Designing a nanobody against TusB

The target is TusB, a subunit of a bacterial sulfurtransferase complex. Its site spans helices, strands and loops, mixing charged and polar side chains with a few leucines.

Target sequence: MLHIVKKSPYESSALNNAINYIRQGDIMLLTEDGVYAAKKGGKFSNLINEVLQKNHVYCLLADAKARGILESEVIENVKLLDYNGFVEKVVEHNPMTWA

Starting nanobody: QVQLQESGGGLVQAGGSLRLSCAASGNIRSIHVMGWYRQAPGKERELVASIIKSGGTNYADSVKGRFTISRDNAKNTVYLQMNSLKPEDTAVYYCAAGYAYYEDPANIREDDYDYWGQGTQVTVSS

Structure prediction before any mutation:
């Protein structure tokens, strides 16, 4: 399953709700304001690092760039996707959106 | 989906050359990162070379100057040209491809690859 997190962890419980349901083999994708969870050294970096121990976490490049988050400012092991890579992940997995 | 199949492996004398090919089924244009890995008996799998969509390449120090990675978008094929082969190059060679975005191919990690080939044996005799 693909867990798409669209809301900022500073403004909603979408990230925490996705984490409560994420299972082995699932992947997480941070999009829109959800990309703020991927910022290195932020309040949620430890939570994302815990997810990374068992699951792949992706971050949409365009949404991070739009919010001034440089590639170098993304948590290590969070993987950036361009739009084409995002589409391929949606095609390959059953998506669930957390807004 | 993308399926990868390697070819071009075989037995070659030291100092010789081989060209490995990796044919992709599916839309390789969506693939950003590609690489060649190898695994010798009793050793961990290791990076040989990587290439990103923009054409940037990265090589393991042990193969730099002897091996060249390239891709042919028209044929959906990735190549590894291996020159000046040594017995130490004997291994199973794996093609790998993934969607993860990088500007510097040196930062690609092995777990960034979404698809792996079955491997092709390269044996270099002394």
């Amino acid at each position: 399953m693909l867990h798409i997190v669209k809301k900022s962890p500073y403004e909603s419980s979408a990230l925490n709700n996705a984490i409560n349901y994420i299972r082995q083999g699932d992947i997480m994708l941070l999009t829109e304001d959800g990309v703020y969870a991927a910022k290195k050294g932020g309040k949620f970096s430890n939570l994302i690092n815990e997810v990374l121990q068992k699951n792949h976490v992706y971050c949409l490049l365009a949404d991070a760039k739009a919010r001034g988050i440089l590639e170098s400012e993304v948590i290590e092991n969070v993987k950036l996707l361009d739009y084409n890579g995002f589409v391929e992940k949606v095609v390959e997995h059953n998506p669930m959106t957390w807004a | 989906q993308v399926q990868l199949q390697e070819s071009g492996g075989g037995l070659v004398q030291a100092g010789g050359s081989l060209r490995l090919s990796c044919a992709a089924s599916g839309n390789i244009r969506s693939i950003h990162v590609m690489g060649w890995y190898r695994q010798a008996p009793g050793k961990e799998r290791e990076l040989v070379a990587s290439i990103i969509k923009s054409g940037g390449t990265n090589y393991a120090d042990s193969v730099k100057g002897r091996f060249t990675i390239s891709r042919d978008n028209a044929k959906n094929t990735v190549y590894l040209q291996m020159n000046s082969l040594k017995p130490e190059d004997t291994a199973v060679y794996y093609c790998a491809a993934g969607y993860a975005y990088y500007e510097d191919p040196a930062n690609i990690r092995e777990d960034d690859y979404d698809y792996w080939g079955q491997g092709t044996q390269v044996t270099v005799s002394s």

Numbering runs sequentially along each chain, without an antibody numbering scheme. The structures and outcomes here come from a structural model, so they are plausible predictions that remain untested.

1. Problem: How does the replacement D114S, in the binder's CDR3 loop, fare? Solution: It underperforms the starting design in silico by a wide margin. D114 forms a salt bridge with target K89, which a neutral serine cannot keep. The mutant has no reliable placement, suggesting that this charge pair helps anchor the loop.

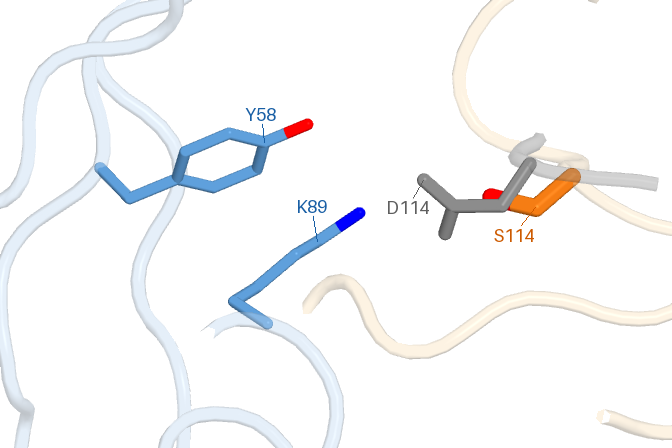
D114S near target Y58 and K89, with the old side chain gray, the new one orange and target residues blue. Here and below, any dashes link polar atoms that lie close in one sampled model; a bond that most other predictions lack is treated as absent in the text.

2. Problem: What follows from E103Y in CDR3? Solution: The mutant underperforms in silico. E103 lies near the like-charged target E71, and tyrosine rests against that residue instead. Binder R109 also loses its salt bridge with target E76. Removing an apparent repulsion is not enough to help here.

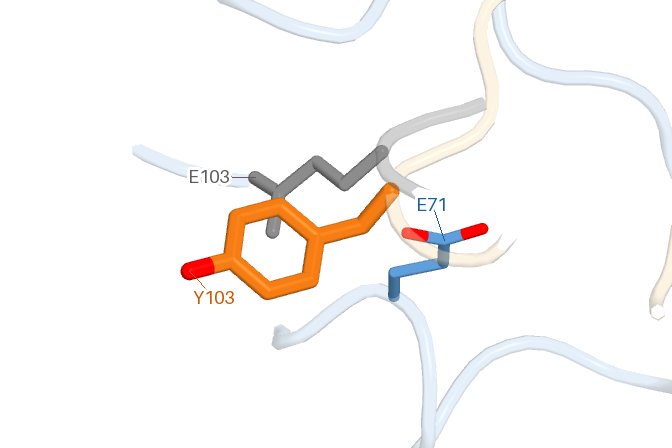
E103Y beside target E71.

3. Problem: What does D112N do in CDR3? Solution: It underperforms heavily in silico. Asparagine has roughly aspartate's shape but cannot keep its salt bridge with K79, on a target strand. The model finds no convincing pose, leaving the cause uncertain.

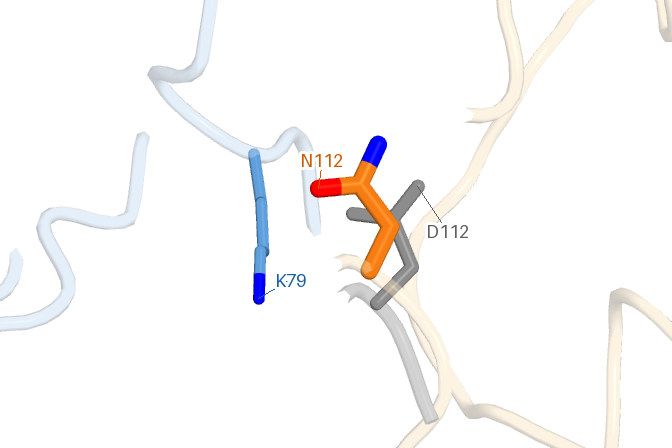
D112N beside target K79.

4. Problem: How do D111F and D112G fare together? Solution: The pair underperforms in silico. Both aspartates give up salt bridges with target K79. F111 lies against target N77 and K79, with a backbone hydrogen bond to the latter, while G112 only grazes K79. Binder A100 gains contact with K79, but hydrogen bonds from binder Y99 to target E92 and binder R109 to target N77 disappear. Neither replacement can be blamed alone.

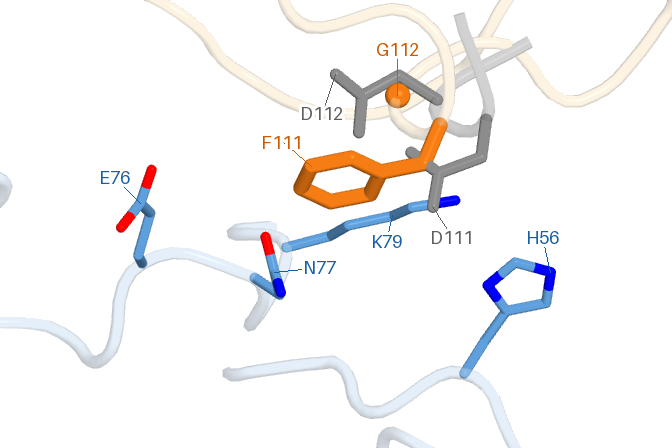
D111F and D112G with target H56, E76, N77 and K79.

5. Problem: What about D114Q with Y115P? Solution: In silico, this mutant underperforms severely. Glutamine cannot supply the salt bridge to target K89, and proline lacks the hydroxyl with which tyrosine can hydrogen-bond to target E92. No dependable pose emerges, and either change could be responsible.

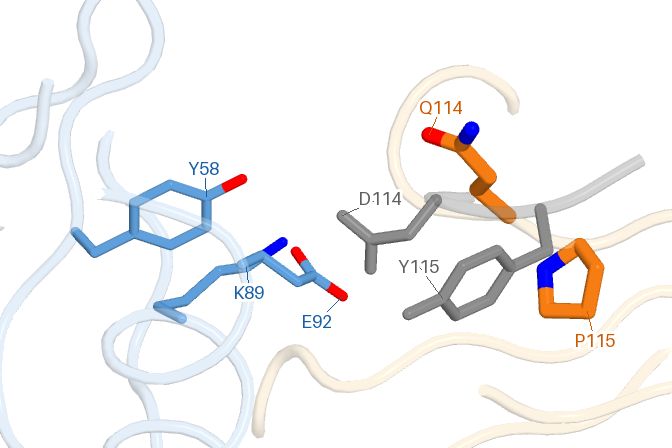
D114Q and Y115P with target Y58, K89 and E92.

6. Problem: What happens when K53M in CDR2 accompanies D114N? Solution: The mutant greatly underperforms in silico. Its placement is unreliable. Binder K53 only brushes target N84, so the lost bridge from D114 to target K89 is the likelier cause, although it is not isolated here.

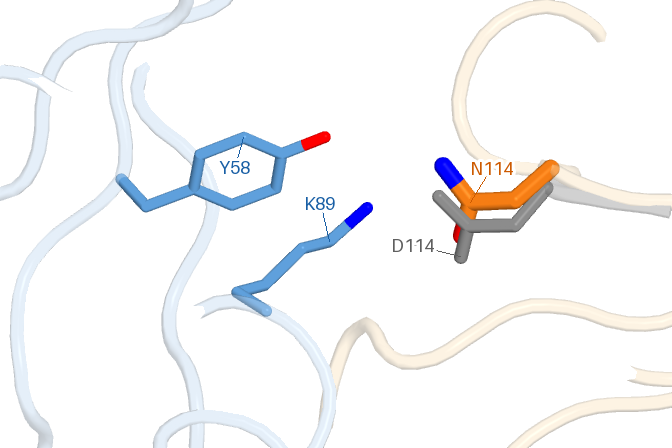
D114N near target Y58 and K89, with the mutant laid onto the earlier design's pose.

7. Problem: How do Y99T and Y102F fare in CDR3? Solution: Together they underperform in silico. Y99 lies against helical target residues G85 and E88 and hydrogen-bonds to E92, whereas the shorter threonine only skims the surface. Position 102 stays marginal to target E71. Binder Q1 and A100 gain contacts, and D111 trades its salt bridge with target K79 for a backbone hydrogen bond. Lost helix contact may explain the decline.

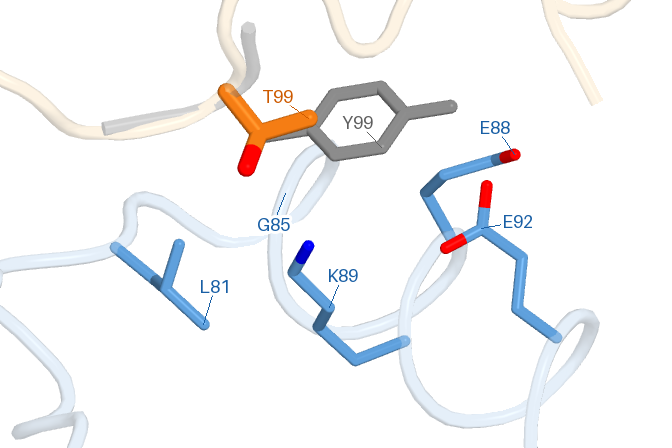
Y99T with target L81, G85, E88, K89 and E92.

8. Problem: What does Y101K do in CDR3? Solution: It underperforms sharply in silico. Y101 nestles against target L61 and L80 and shares a backbone hydrogen bond with L80. The lysine mutant has no trustworthy pose, plausibly because a flexible, charged side chain suits these leucines less well than an aromatic ring.

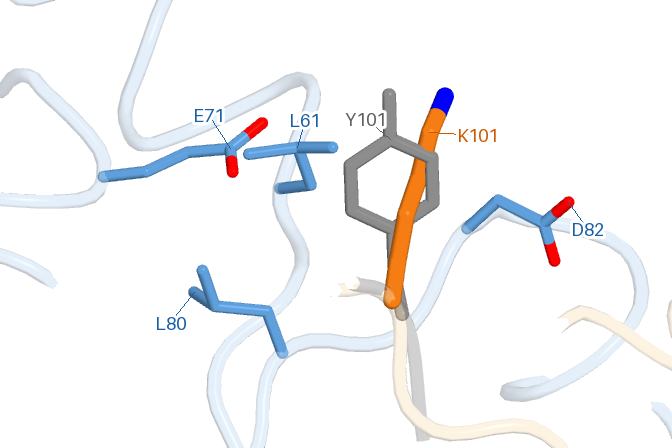
Y101K with target L61, E71, L80 and D82.

9. Problem: And Y99S with Y102W? Solution: This combination underperforms in silico. Serine gives up tyrosine's hold on the target helix, and tryptophan only grazes target E71 and K79. Binder A100 and E103 gain contacts, but the salt bridges from binder R109 to target E76 and binder D111 to target K79 vanish. The two replacements' effects cannot be separated.

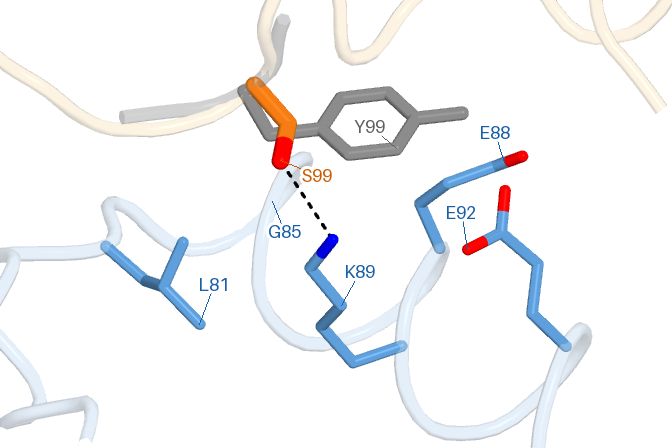
Y99S with target L81, G85, E88, K89 and E92.

10. Problem: What comes of Y99N with N107R in CDR3? Solution: The mutant outperforms the starting design in silico, and both replacements enter the running best. In place of tyrosine's contacts, N99 lies against target K89 and hydrogen-bonds to it, as an amide oxygen readily can. Binder Y115 settles against target E92, although R109 loses its bridge to target E76. Position 107 makes no steady target contact before or after. N99 offers the more visible explanation, but credit belongs to the pair.

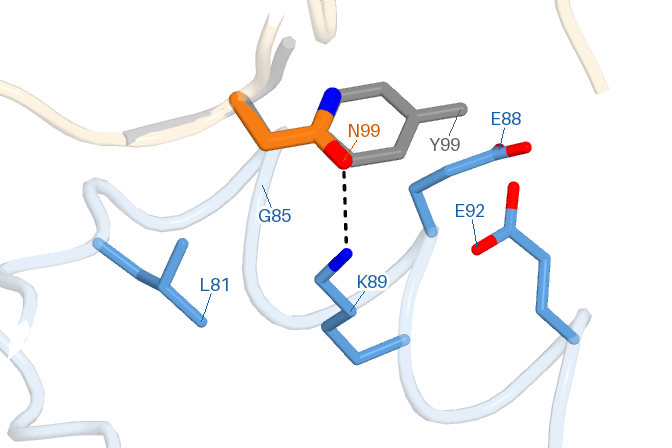
Y99N with target L81, G85, E88, K89 and E92.

11. Problem: How does E103Y fare in this background? Solution: It underperforms the running best in silico. Glutamate now rests against target E71 despite their like charges, while tyrosine scarcely reaches it. Binder H32 gains contact with target D82, evidently without compensating.

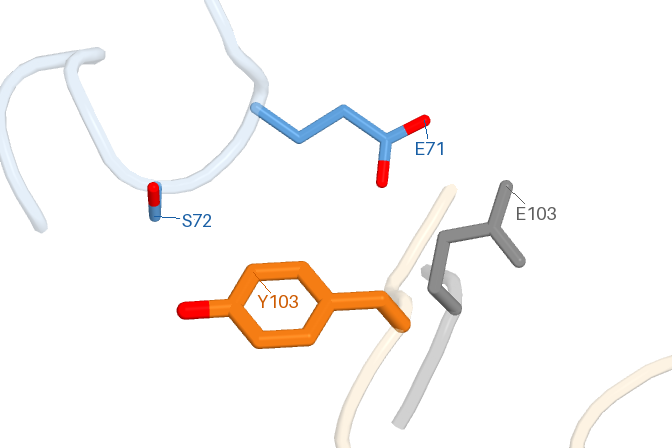
E103Y with target E71 and S72.

12. Problem: What does R29D do in CDR1? Solution: In silico, it underperforms drastically. Binder R29 hardly meets target N84, so its contacts do not explain why the mutant lacks a credible pose. An added negative charge may be unwelcome near the target's acidic residues.

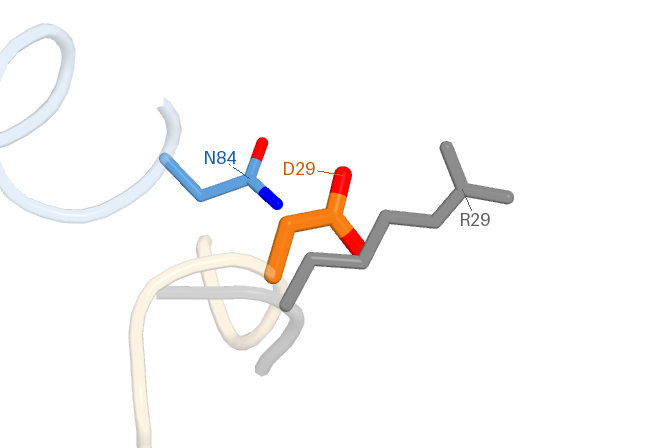
R29D near target N84, with the mutant laid onto the earlier design's pose.

13. Problem: What follows from Y115N? Solution: The mutant underperforms by a large margin in silico. Y115 lies against target E92 and hydrogen-bonds to it, while asparagine makes no lasting contact. Binder N99 shifts from target K89 toward G85, and binder N27 leaves target E88, although R109 regains its bridge to target E76. Tyrosine's reach probably steadies the interface along this helix.

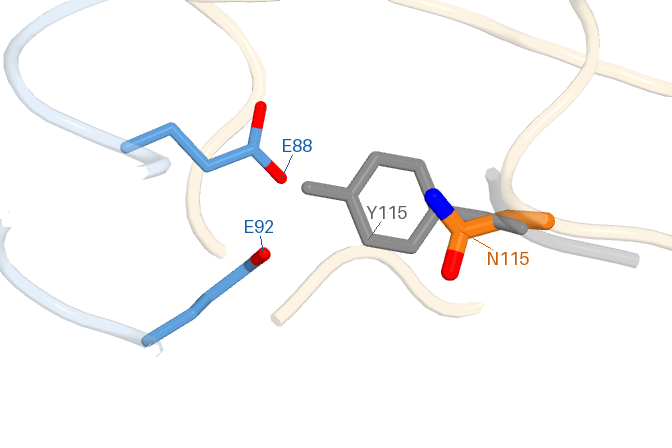
Y115N with target E88 and E92.

14. Problem: How does H32N fare in CDR1? Solution: It outperforms the running best in silico and is carried forward. Histidine only brushes D82, in a target loop, whereas asparagine hydrogen-bonds to it. An amide donor suits a carboxylate, which probably outweighs binder E103's lost packing against target E71.

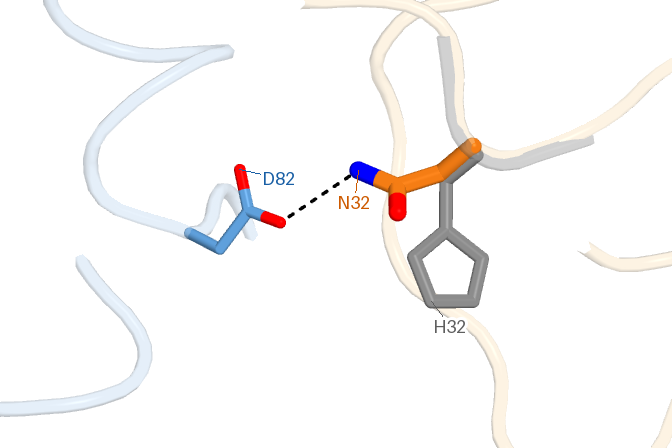
H32N beside target D82.

15. Problem: What about R29N? Solution: It roughly matches the running best in silico and is not kept. Both side chains merely skim target N84. Positive charge therefore seems dispensable here, suggesting that R29D suffered from gaining an acid.

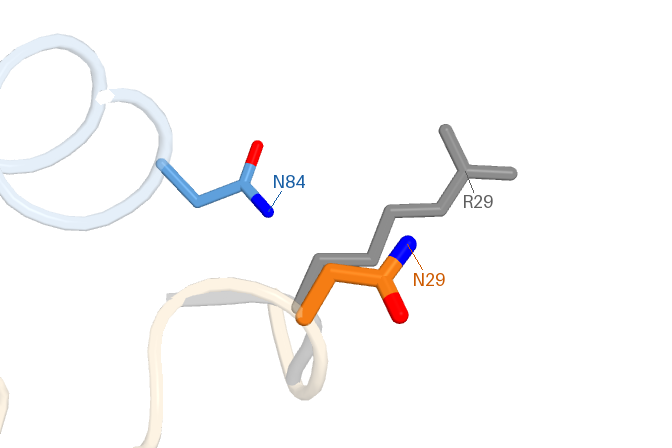
R29N near target N84.

16. Problem: What does E103Y do with N32 in place? Solution: It greatly underperforms in silico. Tyrosine removes the like-charge pairing, lies against target E71 and makes a backbone hydrogen bond to it. Binder N99 and Y115 also gain contacts with target E88. These apparent gains leave the outcome unexplained.

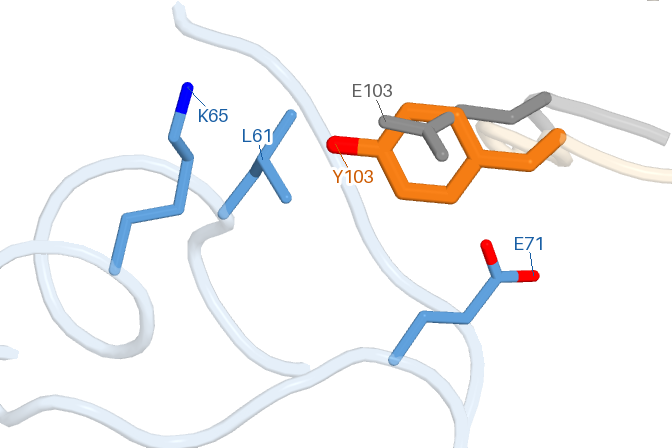
E103Y with target L61, K65 and E71.

17. Problem: How does D112S fare? Solution: It outperforms in silico and becomes the running best. Serine only grazes target K79, giving up aspartate's packing and salt bridge, and binder D111 loses its bridge too. Meanwhile, binder N99 meets target E88, and binder R107 reaches target E71 while nearing the like-charged K40. A small side chain may let the loop resettle. Charge at 112 is thus dispensable in this background, so the earlier D112N result may reflect side-chain shape or its different background.

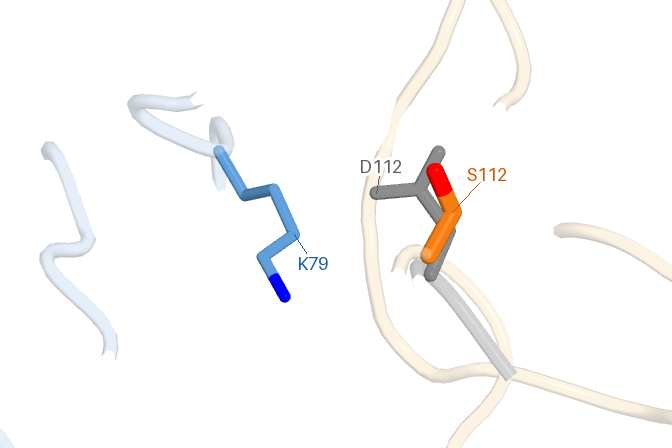
D112S beside target K79.

The overall best carries H32N, Y99N, N107R and D112S. It far outperforms the starting design in silico, with a confidently predicted interface in which binder R107 forms a salt bridge with target E71.

Final nanobody: QVQLQESGGGLVQAGGSLRLSCAASGNIRSINVMGWYRQAPGKERELVASIIKSGGTNYADSVKGRFTISRDNAKNTVYLQMNSLKPEDTAVYYCAAGNAYYEDPARIREDSYDYWGQGTQVTVSS

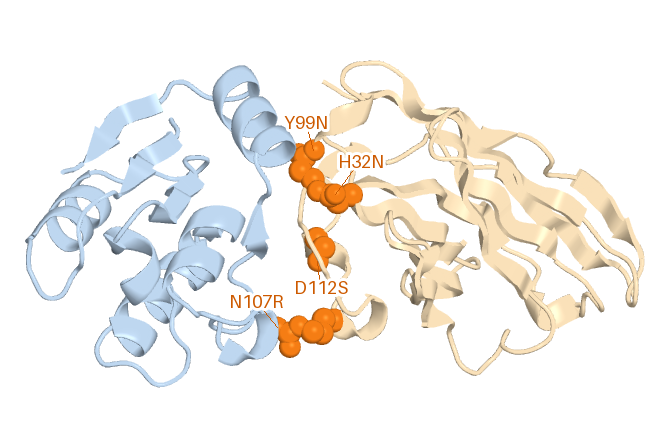
The final complex, with the target pale blue, the binder pale orange and side chains differing from the start as orange spheres.

What does TusB want from a binder? The predictions favor an aromatic Y101 against target L61 and L80, an acidic D114 paired with target K89, and a long hydrogen-bonding Y115 reaching target E92. They also favor amides at binder 32 and 99, facing target D82 and K89, though N99 was tested only alongside R107. A small serine suits binder 112 in the final background, where target K79 is met by binder A100 and the backbone of D111.

The predictions argue against neutralizing binder 114, putting lysine at 101, shortening 115 or adding an acid at 29. They also disfavor tyrosine at 103 in every background tried, even though the retained glutamate sits near a like charge.